The target is an SH3 domain-containing protein from Anaerococcus.

Target sequence: MTYNPQHIEIKENKKSKYIDEEVQINGLYETIEDAKMYSKADDSTAFDSLDKGSVVTILEEAEKGFVRVDYNGNQAYVKVSLLKGI

Starting nanobody, numbered sequentially along the chain: QVQLVESGGGLVQPGGSLRLSCAASGSDGDDTLNGWYRQAPGKQRELVAHILNNGRTRYADSVKGRFTISRDNAKNTVYLQMNSLKPEDTAVYYCNEFDLERVGGRYYLASNGISWGQGTQVTVSS

Computed backbone of the complex, before any changes:
Amino acid sequence: MTYNPQHIEIKENKKSKYIDEEVQINGLYETIEDAKMYSKADDSTAFDSLDKGSVVTILEEAEKGFVRVDYNGNQAYVKVSLLKGI
Amino acid sequence: QVQLVESGGGLVQPGGSLRLSCAASGSDGDDTLNGWYRQAPGKQRELVAHILNNGRTRYADSVKGRFTISRDNAKNTVYLQMNSLKPEDTAVYYCNEFDLERVGGRYYLASNGISWGQGTQVTVSS
């Protein structure tokens, strides 16, 4: 079992150009429906799926409406429109 | 720094019950999201249930109505009551704890990050 401590930084918020709310780096989010996991910020790179209700933290905002997330120590891109802040 | 110890797993017949416990040390239990996850062979670890420090809970659809997550703040322990167990519930069950900070009505992962227990086996079989 891997311990993965992350440092929290309180970031100045900027409104995302892909959703009508601010993306919070290192904030807790949950999936609002099943969400594909992608290896790049690219629709052709799906390799897995997150069940609805999965908890992730956003590591960075990426292009094309993707964010890079941490899920249980694994990183992937997901569509930010499928995430809701906790 | 935060340590989580699961207990209560074992072998049980279909239709039976088990109660899992997750005792935390090195954490005061303030502003946490605590959860139970399970992993069956060849599958990724999936959420079973979680509980936020304000009492809000969420369950995987596959366990709703059968499992109940709860927290005893005085004992710094989170429980998973599992009823009406089915063979498909067979897995290693892990508890975790997100260390959180609340800023502006939102939760953020704090400096201790996510802590995981070592897992406890639940086997549902005749």

All structures and binding effects described here were predicted by computation, and none was measured.

## Candidate 1: positions 98 and 106

Phe98Glu/Arg106Phe was predicted to diminish binding relative to the starting design, which remained the baseline. In the binder's CDR3, Phe98 had rested against target Leu28 and Val55, while Arg106 formed a salt bridge with target Glu21. The variant could not be placed reliably on the target. Putting a carboxylate against a hydrophobic patch was a plausible cost, although the two mutations could not be separated.

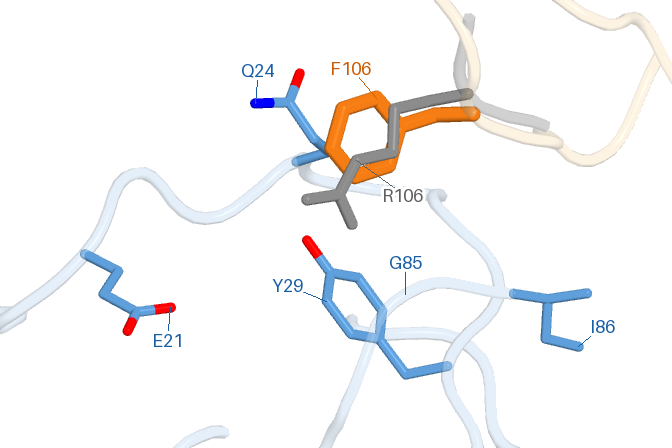
Arg106Phe near target Glu21, Gln24 and Tyr29, with the old side chain in gray, the new one in orange and target residues in blue. Dashes in these pictures mark polar contacts in a single prediction; the description keeps to bonds found in a majority of the models.

## Candidate 2: position 107

Tyr107Val gave a predicted loss. The CDR3 tyrosine had made a backbone-to-backbone hydrogen bond with target Leu28 and lain against Ile86, whereas the valine variant had no dependable binding geometry. Valine retains the backbone groups needed for that bond, so the loss probably came from its shorter, branched side chain. Tyr107 stayed.

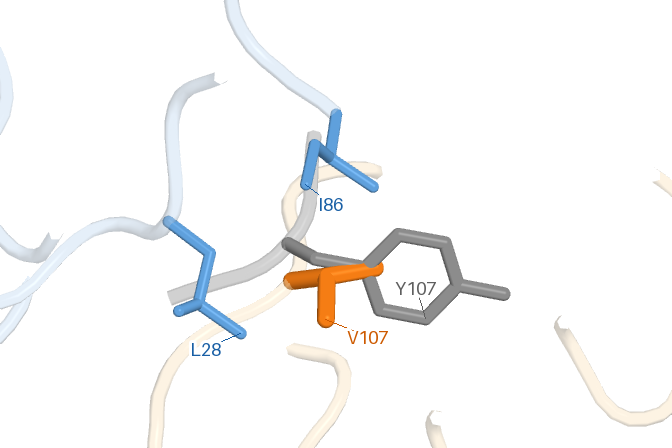
Tyr107Val beside target Leu28 and Ile86.

## Candidate 3: positions 110 and 112

Ala110Thr/Asn112Phe left predicted binding essentially unchanged and was not adopted. Neither original CDR3 residue had a consistent contact with the target. Thr110 only grazed target Ile8, and Phe112 brushed Gln6, so the added bulk found little surface to cover. The salt bridge from binder Arg106 to target Glu21 also disappeared, hinting that it was dispensable.

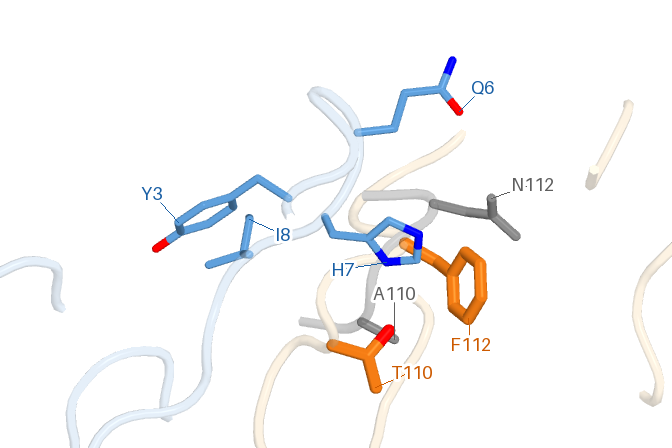
Ala110Thr/Asn112Phe near target Gln6, His7 and Ile8.

## Candidate 4: position 50

A predicted loss followed His50Ala, and the baseline stood. This CDR2 histidine had made only glancing contact with target Glu30 and Val55, yet the alanine variant could not be docked with confidence. Such light contacts did not explain the result, though a methyl group may have been too small to support the surrounding binding surface.

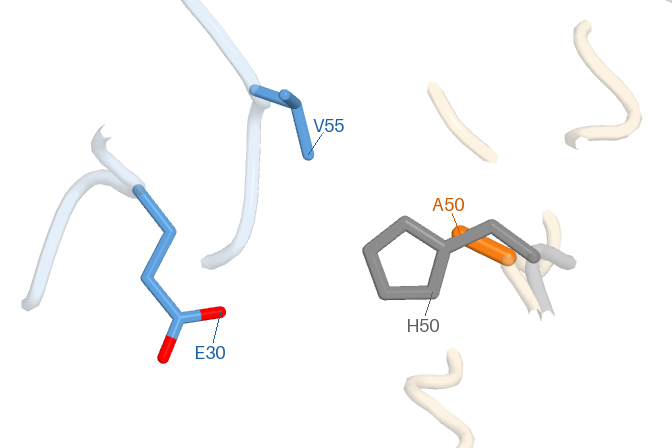
His50Ala near target Glu30 and Val55.

## Candidate 5: positions 100 and 106

Leu100Val/Arg106Gln was predicted to boost binding and became the baseline. Val100 kept the leucine's hydrophobic contact with target Leu28. Gln106 gave up the salt bridge to Glu21, instead lying against target Gln24 and Tyr29 and hydrogen-bonding to the backbone of Leu28. Binder Arg56 also gained contact with target Ile86, and binder Tyr107 with Leu28.

A neutral amide fitted against the target's strand may have been worth more than the ion pair, but neither mutation was tested alone.

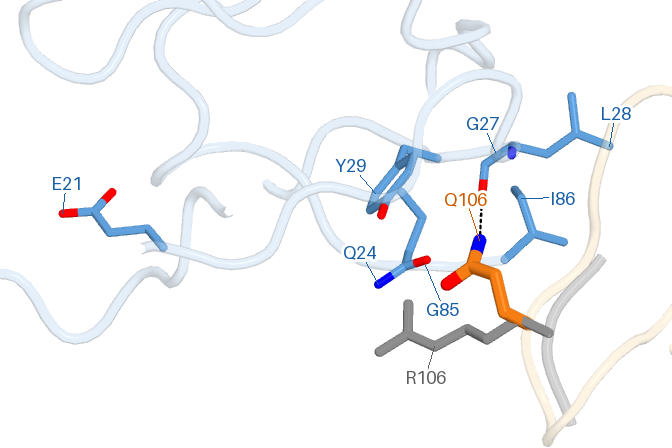
Arg106Gln among target Glu21, Gln24, Leu28 and Tyr29.

## Candidate 6: positions 58, 100 and 108

Arg58Tyr/Val100His/Tyr108Met produced a predicted loss and was set aside. In CDR2, Tyr58 replaced the salt bridge to target Glu30 with a hydrogen bond, while binder Arg56 took up the ion pair. His100 only skimmed target Leu28, where valine had sat firmly. Met108 still covered target Gln24, Asn26 and Gly27, without the tyrosine's hydrogen bond to Gln24.

Binder Tyr107 also lost its side-chain contact with Leu28. Poorer coverage of that leucine was one plausible cause among several.

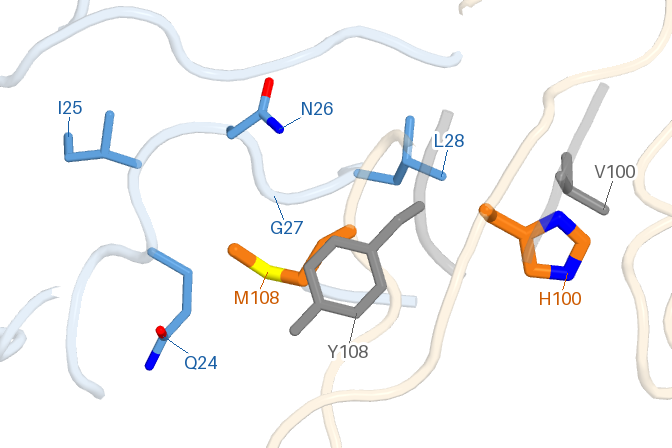
Val100His/Tyr108Met along the target segment from Gln24 to Leu28.

## Candidate 7: positions 58 and 109

Arg58Tyr/Leu109Ser was predicted to diminish binding sharply, leaving the baseline in place. Arg58 had paired with target Glu30. Leu109, in CDR3, had hydrogen-bonded through its backbone to target Asn26 while its side chain rested on Thr57. No trustworthy complex emerged for the variant. Since Tyr58 had allowed a defined complex in candidate 6, suspicion fell on the small, polar serine, which would cover Thr57 poorly.

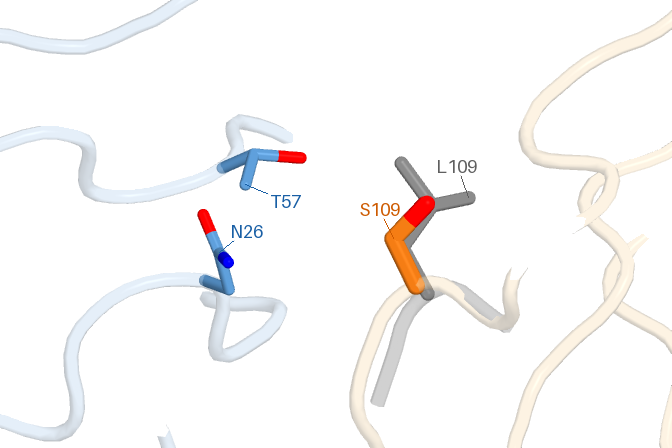
Leu109Ser beside target Asn26 and Thr57.

## Candidate 8: positions 50 and 58

With His50Met/Arg58Gly, predicted binding held about level, and the baseline was kept. Met50 made fuller contact with target Val55 than histidine had. Gly58 lost the salt bridge to target Glu30 and the unfavorable proximity to Lys84, but binder Arg56 inherited both as it left Ile86. The exchange suggested that either CDR2 arginine could serve Glu30, although the methionine might also have offset a cost.

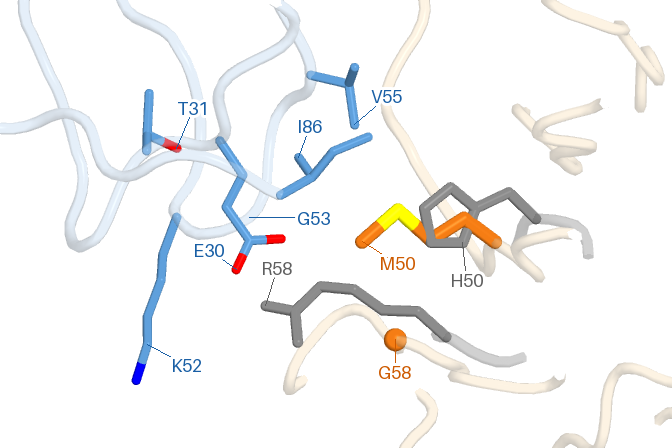
His50Met/Arg58Gly near target Glu30, Val55 and Ile86.

## Candidate 9: position 98

Phe98Gln brought a large predicted loss and was rejected. The phenyl ring had spanned target Leu28 and Val55, and with glutamine the binder's placement became uncertain. This single mutation showed that even an uncharged polar residue was a poor substitute. The likely explanation was that these aliphatic target residues needed a broad, nonpolar partner.

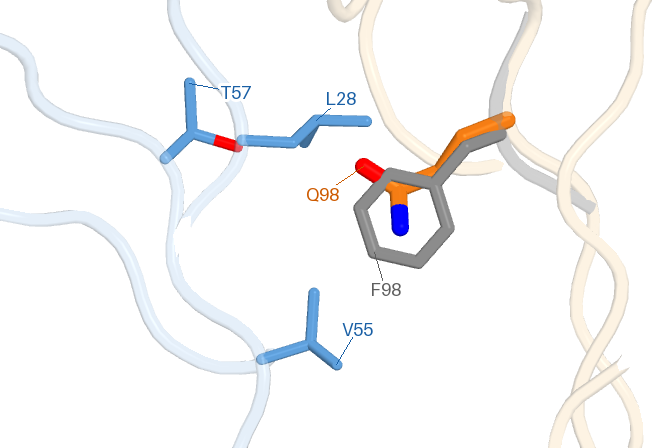
Phe98Gln near target Leu28, Val55 and Thr57, with the variant laid onto the earlier design's pose.

## Candidate 10: positions 58, 108 and 109

Arg58Lys/Tyr108Phe/Leu109Trp was predicted to diminish binding greatly, and none of it was retained. The original residues had engaged target Glu30, the Gln24 to Gly27 stretch, and Asn26 and Thr57, respectively. The variant yielded no reliable arrangement for comparison. Lysine preserved the charge and phenylalanine the ring, making tryptophan's bulk beside Thr57 the most drastic change and a possible cause.

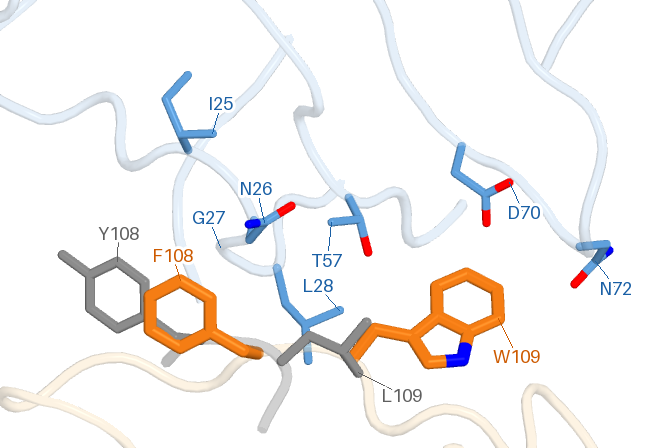
Tyr108Phe/Leu109Trp near target Asn26, Gly27, Leu28 and Thr57.

## Candidate 11: position 101

Glu101Tyr delivered a predicted gain and was carried into the baseline. The CDR3 glutamate had no persistent target contact, and the tyrosine only brushed target Asn26. Although the gain belonged to this one mutation, the contacts offered little explanation. Removing a negative charge near an acidic target, or steadying the loop, might have helped.

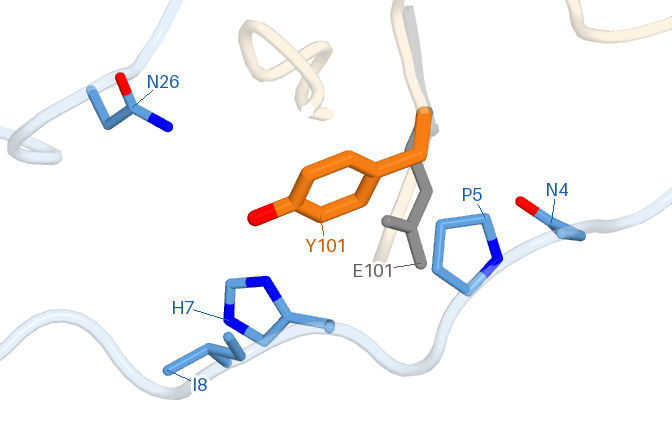
Glu101Tyr near target His7, Ile8 and Asn26, with the old binder laid onto the new pose.

## Candidate 12: positions 98 and 108

For Phe98Ile/Tyr108Phe the prediction was a loss, so the baseline did not change. Ile98 still met target Leu28 but no longer reached Val55, and binder Leu33 in CDR1 lost Val55 too. Phe108 stayed over target Gln24, Asn26 and Gly27 without the hydroxyl's hydrogen bond. The uncovering of Val55 suggested that position 98 needed reach as well as hydrophobicity, though the missing hydroxyl could not be ruled out here.

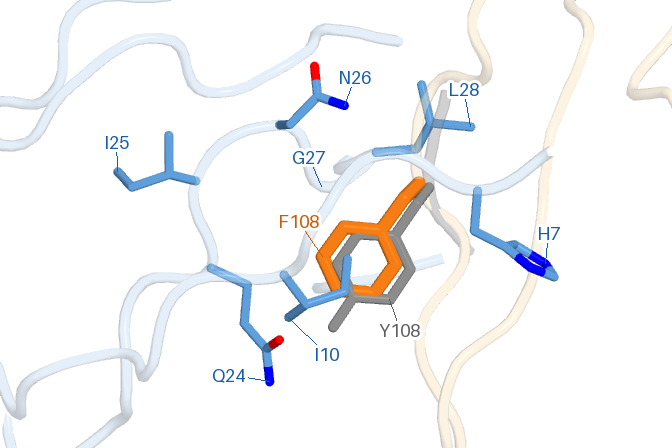
Tyr108Phe against target Gln24, Asn26 and Gly27.

## Candidate 13: positions 28 and 108

Asp28Pro/Tyr108Asp led to a steep predicted loss and was dropped. Binder Asp28, in CDR1, had made no regular target contact, whereas Tyr108 had covered target Gln24, Asn26 and Gly27. The variant's position on the target was unresolved. A short, charged aspartate would poorly replace a ring lying over the glycine's exposed backbone, although proline might also have distorted CDR1.

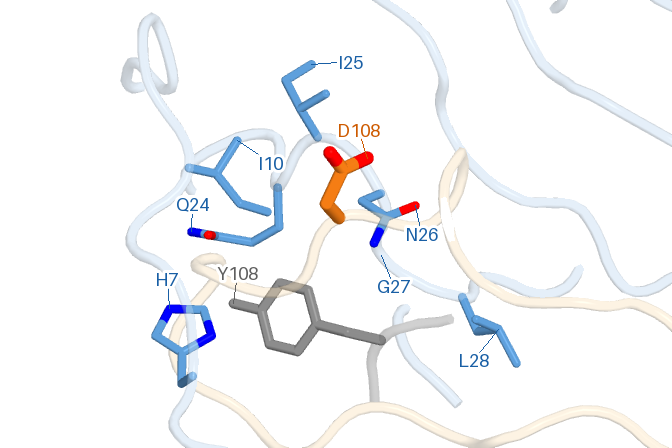
Tyr108Asp near target Gln24, Asn26 and Gly27, with the variant laid onto the earlier design's pose.

## Candidate 14: positions 50, 53 and 112

His50Tyr/Asn53Thr/Asn112Gly was predicted to boost binding, and all three mutations entered the baseline. Tyr50 kept the histidine's contact with target Val55, extended to Ile86 and hydrogen-bonded to Glu30. Binder positions 53 and 112 had no lasting target contact before or after.

Binder Leu33 shifted from Val55 to Ile86, and the Gln106 side chain and Tyr107 backbone gained hydrogen bonds to the backbone of Ile86. Closer engagement of that target residue may have driven the gain, but no mutation could be credited individually.

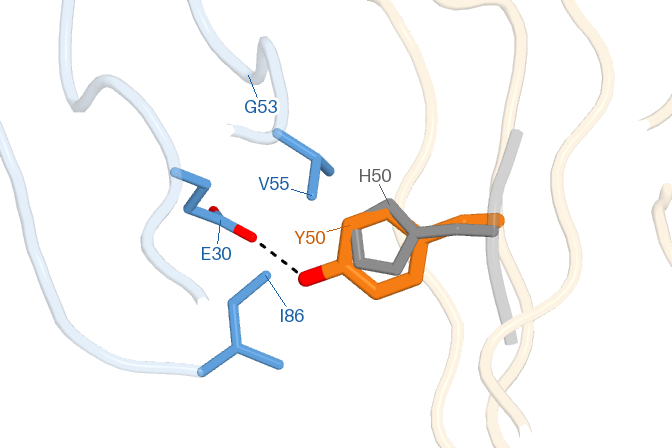
His50Tyr among target Glu30, Val55 and Ile86.

## Candidate 15: position 109

Leu109Phe alone caused a large predicted loss, and leucine was kept. Phe109 preserved the backbone hydrogen bonding to target Asn26 but lost the side-chain contact with Thr57. Backbone pairing therefore appeared insufficient. Together with the serine and tryptophan candidates, this suggested a site suited to leucine's size and branched shape, where a rigid ring fitted badly.

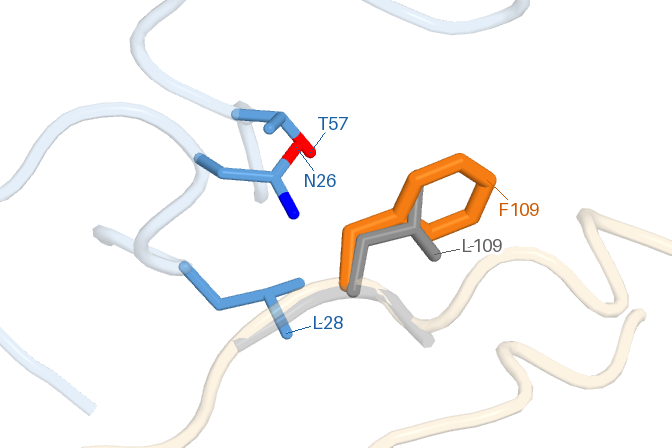
Leu109Phe beside target Asn26, Leu28 and Thr57.

## Candidate 16: positions 33 and 107

Leu33Ile/Tyr107Asn was predicted to diminish binding severely and went no further. Leu33 had lain against target Leu28 and Ile86, whereas isoleucine only grazed Leu28. Asn107 kept the backbone hydrogen bonds to both target residues, contacted both and added a hydrogen bond to the backbone of Ile86. Binder Arg56 lost contact with Ile86.

The extra polar bond may have been poor compensation for reduced hydrophobic coverage. That reading agreed with Tyr107Val, although Ile33 could have shared the responsibility.

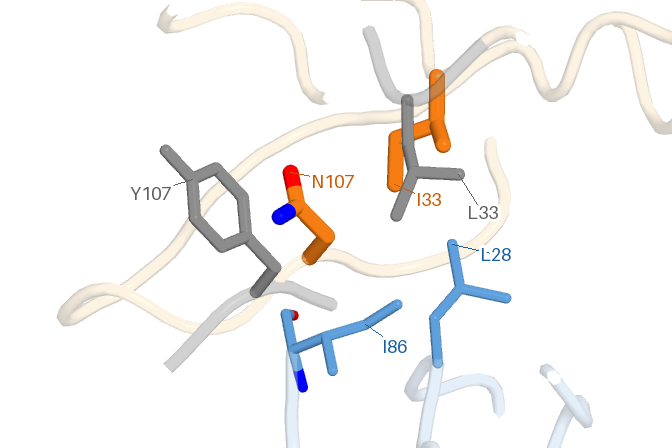
Leu33Ile/Tyr107Asn around target Leu28 and Ile86.

## Candidate 17: positions 50 and 108

Tyr50Asn/Tyr108Phe gave a predicted gain and formed the new baseline. Asn50 gave up the tyrosine's contacts with target Glu30 and Ile86 and just touched Val55. Phe108 still covered target Gln24, Asn26 and Gly27, with no hydrogen bond to Gln24. Binder Leu33 moved from Ile86 back to Val55, and binder Arg56 left Ile86 to form a salt bridge with Glu30.

The mutated residues themselves only lost contacts, so any benefit may have come from their neighbors resettling. The hydroxyl at 108 appeared dispensable, which pointed toward Ile98 as the liability in candidate 12.

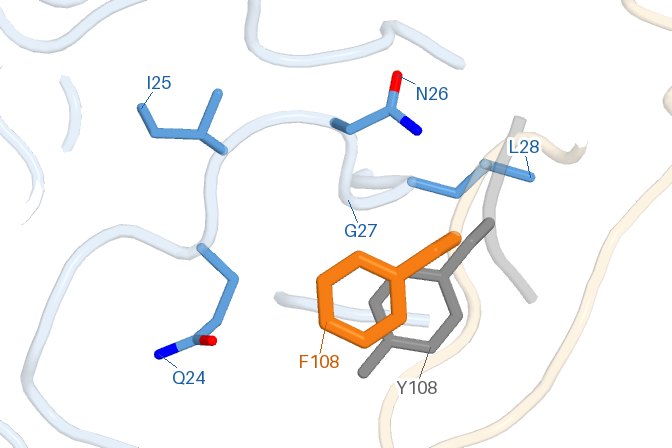
Tyr108Phe over target Gln24, Asn26 and Gly27.

## Candidate 18: positions 105 and 109

Gly105Leu/Leu109Arg resulted in a predicted loss, and the baseline was retained. Leu105 in CDR3, like the glycine, only skimmed target Ile86. Arg109 kept the contacts with target Asn26 and Thr57 and added a salt bridge to Asp70.

Elsewhere, binder Leu33 lost target Leu28, Phe98 lost Val55, and framework Arg45 lost its backbone hydrogen bond to Tyr71. The new ion pair, even with some added peripheral contacts, apparently did not repay this loosening of the hydrophobic center. Either mutation could have caused the shift.

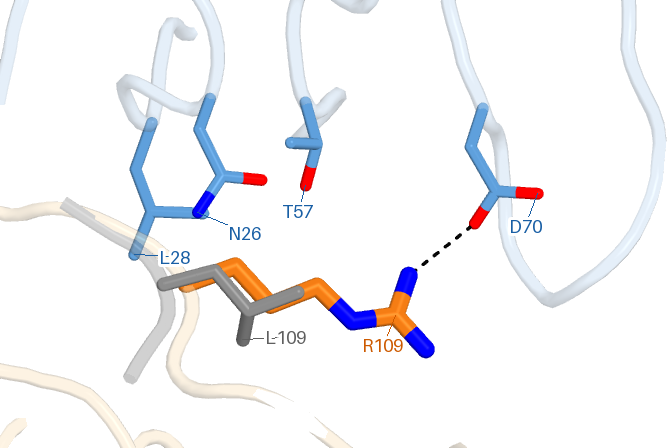
Leu109Arg near target Asn26, Thr57 and Asp70.

## Candidate 19: positions 52, 98 and 105

Leu52Arg/Phe98Ile/Gly105Phe was predicted to diminish binding markedly and was not kept. Binder Leu52 and Gly105 had each lightly touched target Ile86, while Phe98 covered Leu28 and Val55. No convincing bound arrangement was found for the variant. Ile98 had already accompanied a loss, and placing a charge and a bulky ring near Ile86 may have compounded it.

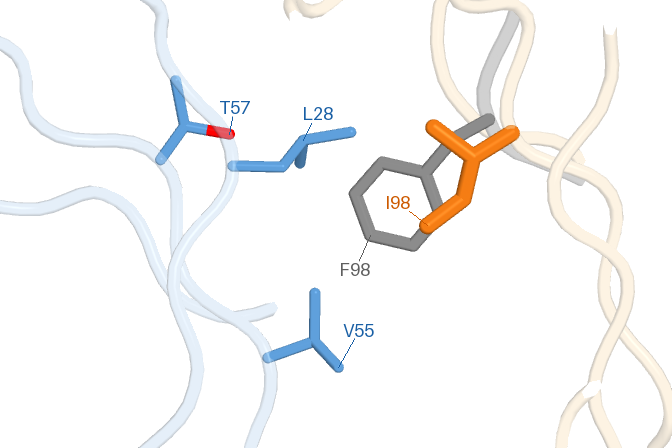
Phe98Ile near target Leu28, Val55 and Thr57.

## The resulting design

Candidate 17 was the best overall, with a confidently modelled interface and a large predicted gain over the start. It carried His50Asn/Asn53Thr/Leu100Val/Glu101Tyr/Arg106Gln/Tyr108Phe/Asn112Gly.

Final sequence: QVQLVESGGGLVQPGGSLRLSCAASGSDGDDTLNGWYRQAPGKQRELVANILTNGRTRYADSVKGRFTISRDNAKNTVYLQMNSLKPEDTAVYYCNEFDVYRVGGQYFLASGGISWGQGTQVTVSS

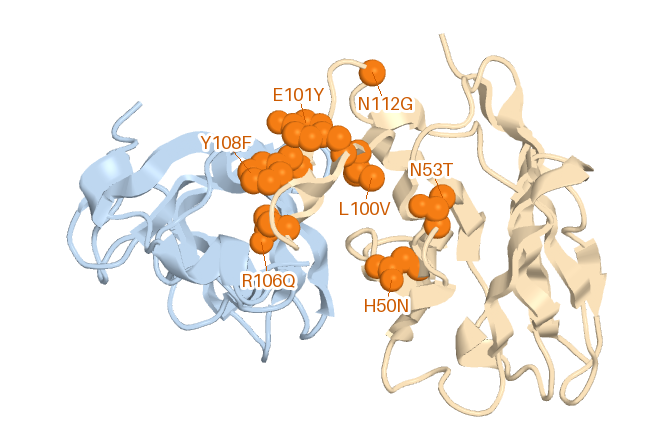
The whole final complex, with the target in pale blue, the binder in pale orange and side chains that differ from the start as orange spheres.

## What the predictions favored

The predictions favored hydrophobic coverage of target Leu28 and Val55, supplied by binder Leu33 and Phe98, with Val100 also against Leu28. Beside this patch, CDR3 followed the target's strand. The preferred residues were a neutral amide at 106 for backbone hydrogen bonds to Leu28 and Ile86, tyrosine at 107 against Ile86, an aromatic ring at 108 over Gln24, Asn26 and Gly27, and leucine at 109 against Thr57. The backbones of 107 and 109 paired with the target's own.

The edges appeared more flexible. Binder Arg56 and Arg58 both served target Glu30, position 50 accepted several side chains though not alanine, and tyrosine was preferred to glutamate at 101 for unclear reasons. Framework Gln44, Arg45 and Trp116 met target Asp48, Tyr71 and Asn72, respectively, but were never varied.

The predictions argued against polar or smaller residues at 98, shorter side chains at 107, aspartate at 108 and any of the tested replacements for Leu109. They also disfavored designs that gained a hydrogen bond or salt bridge while uncovering the hydrophobic patch at target Leu28 and Val55.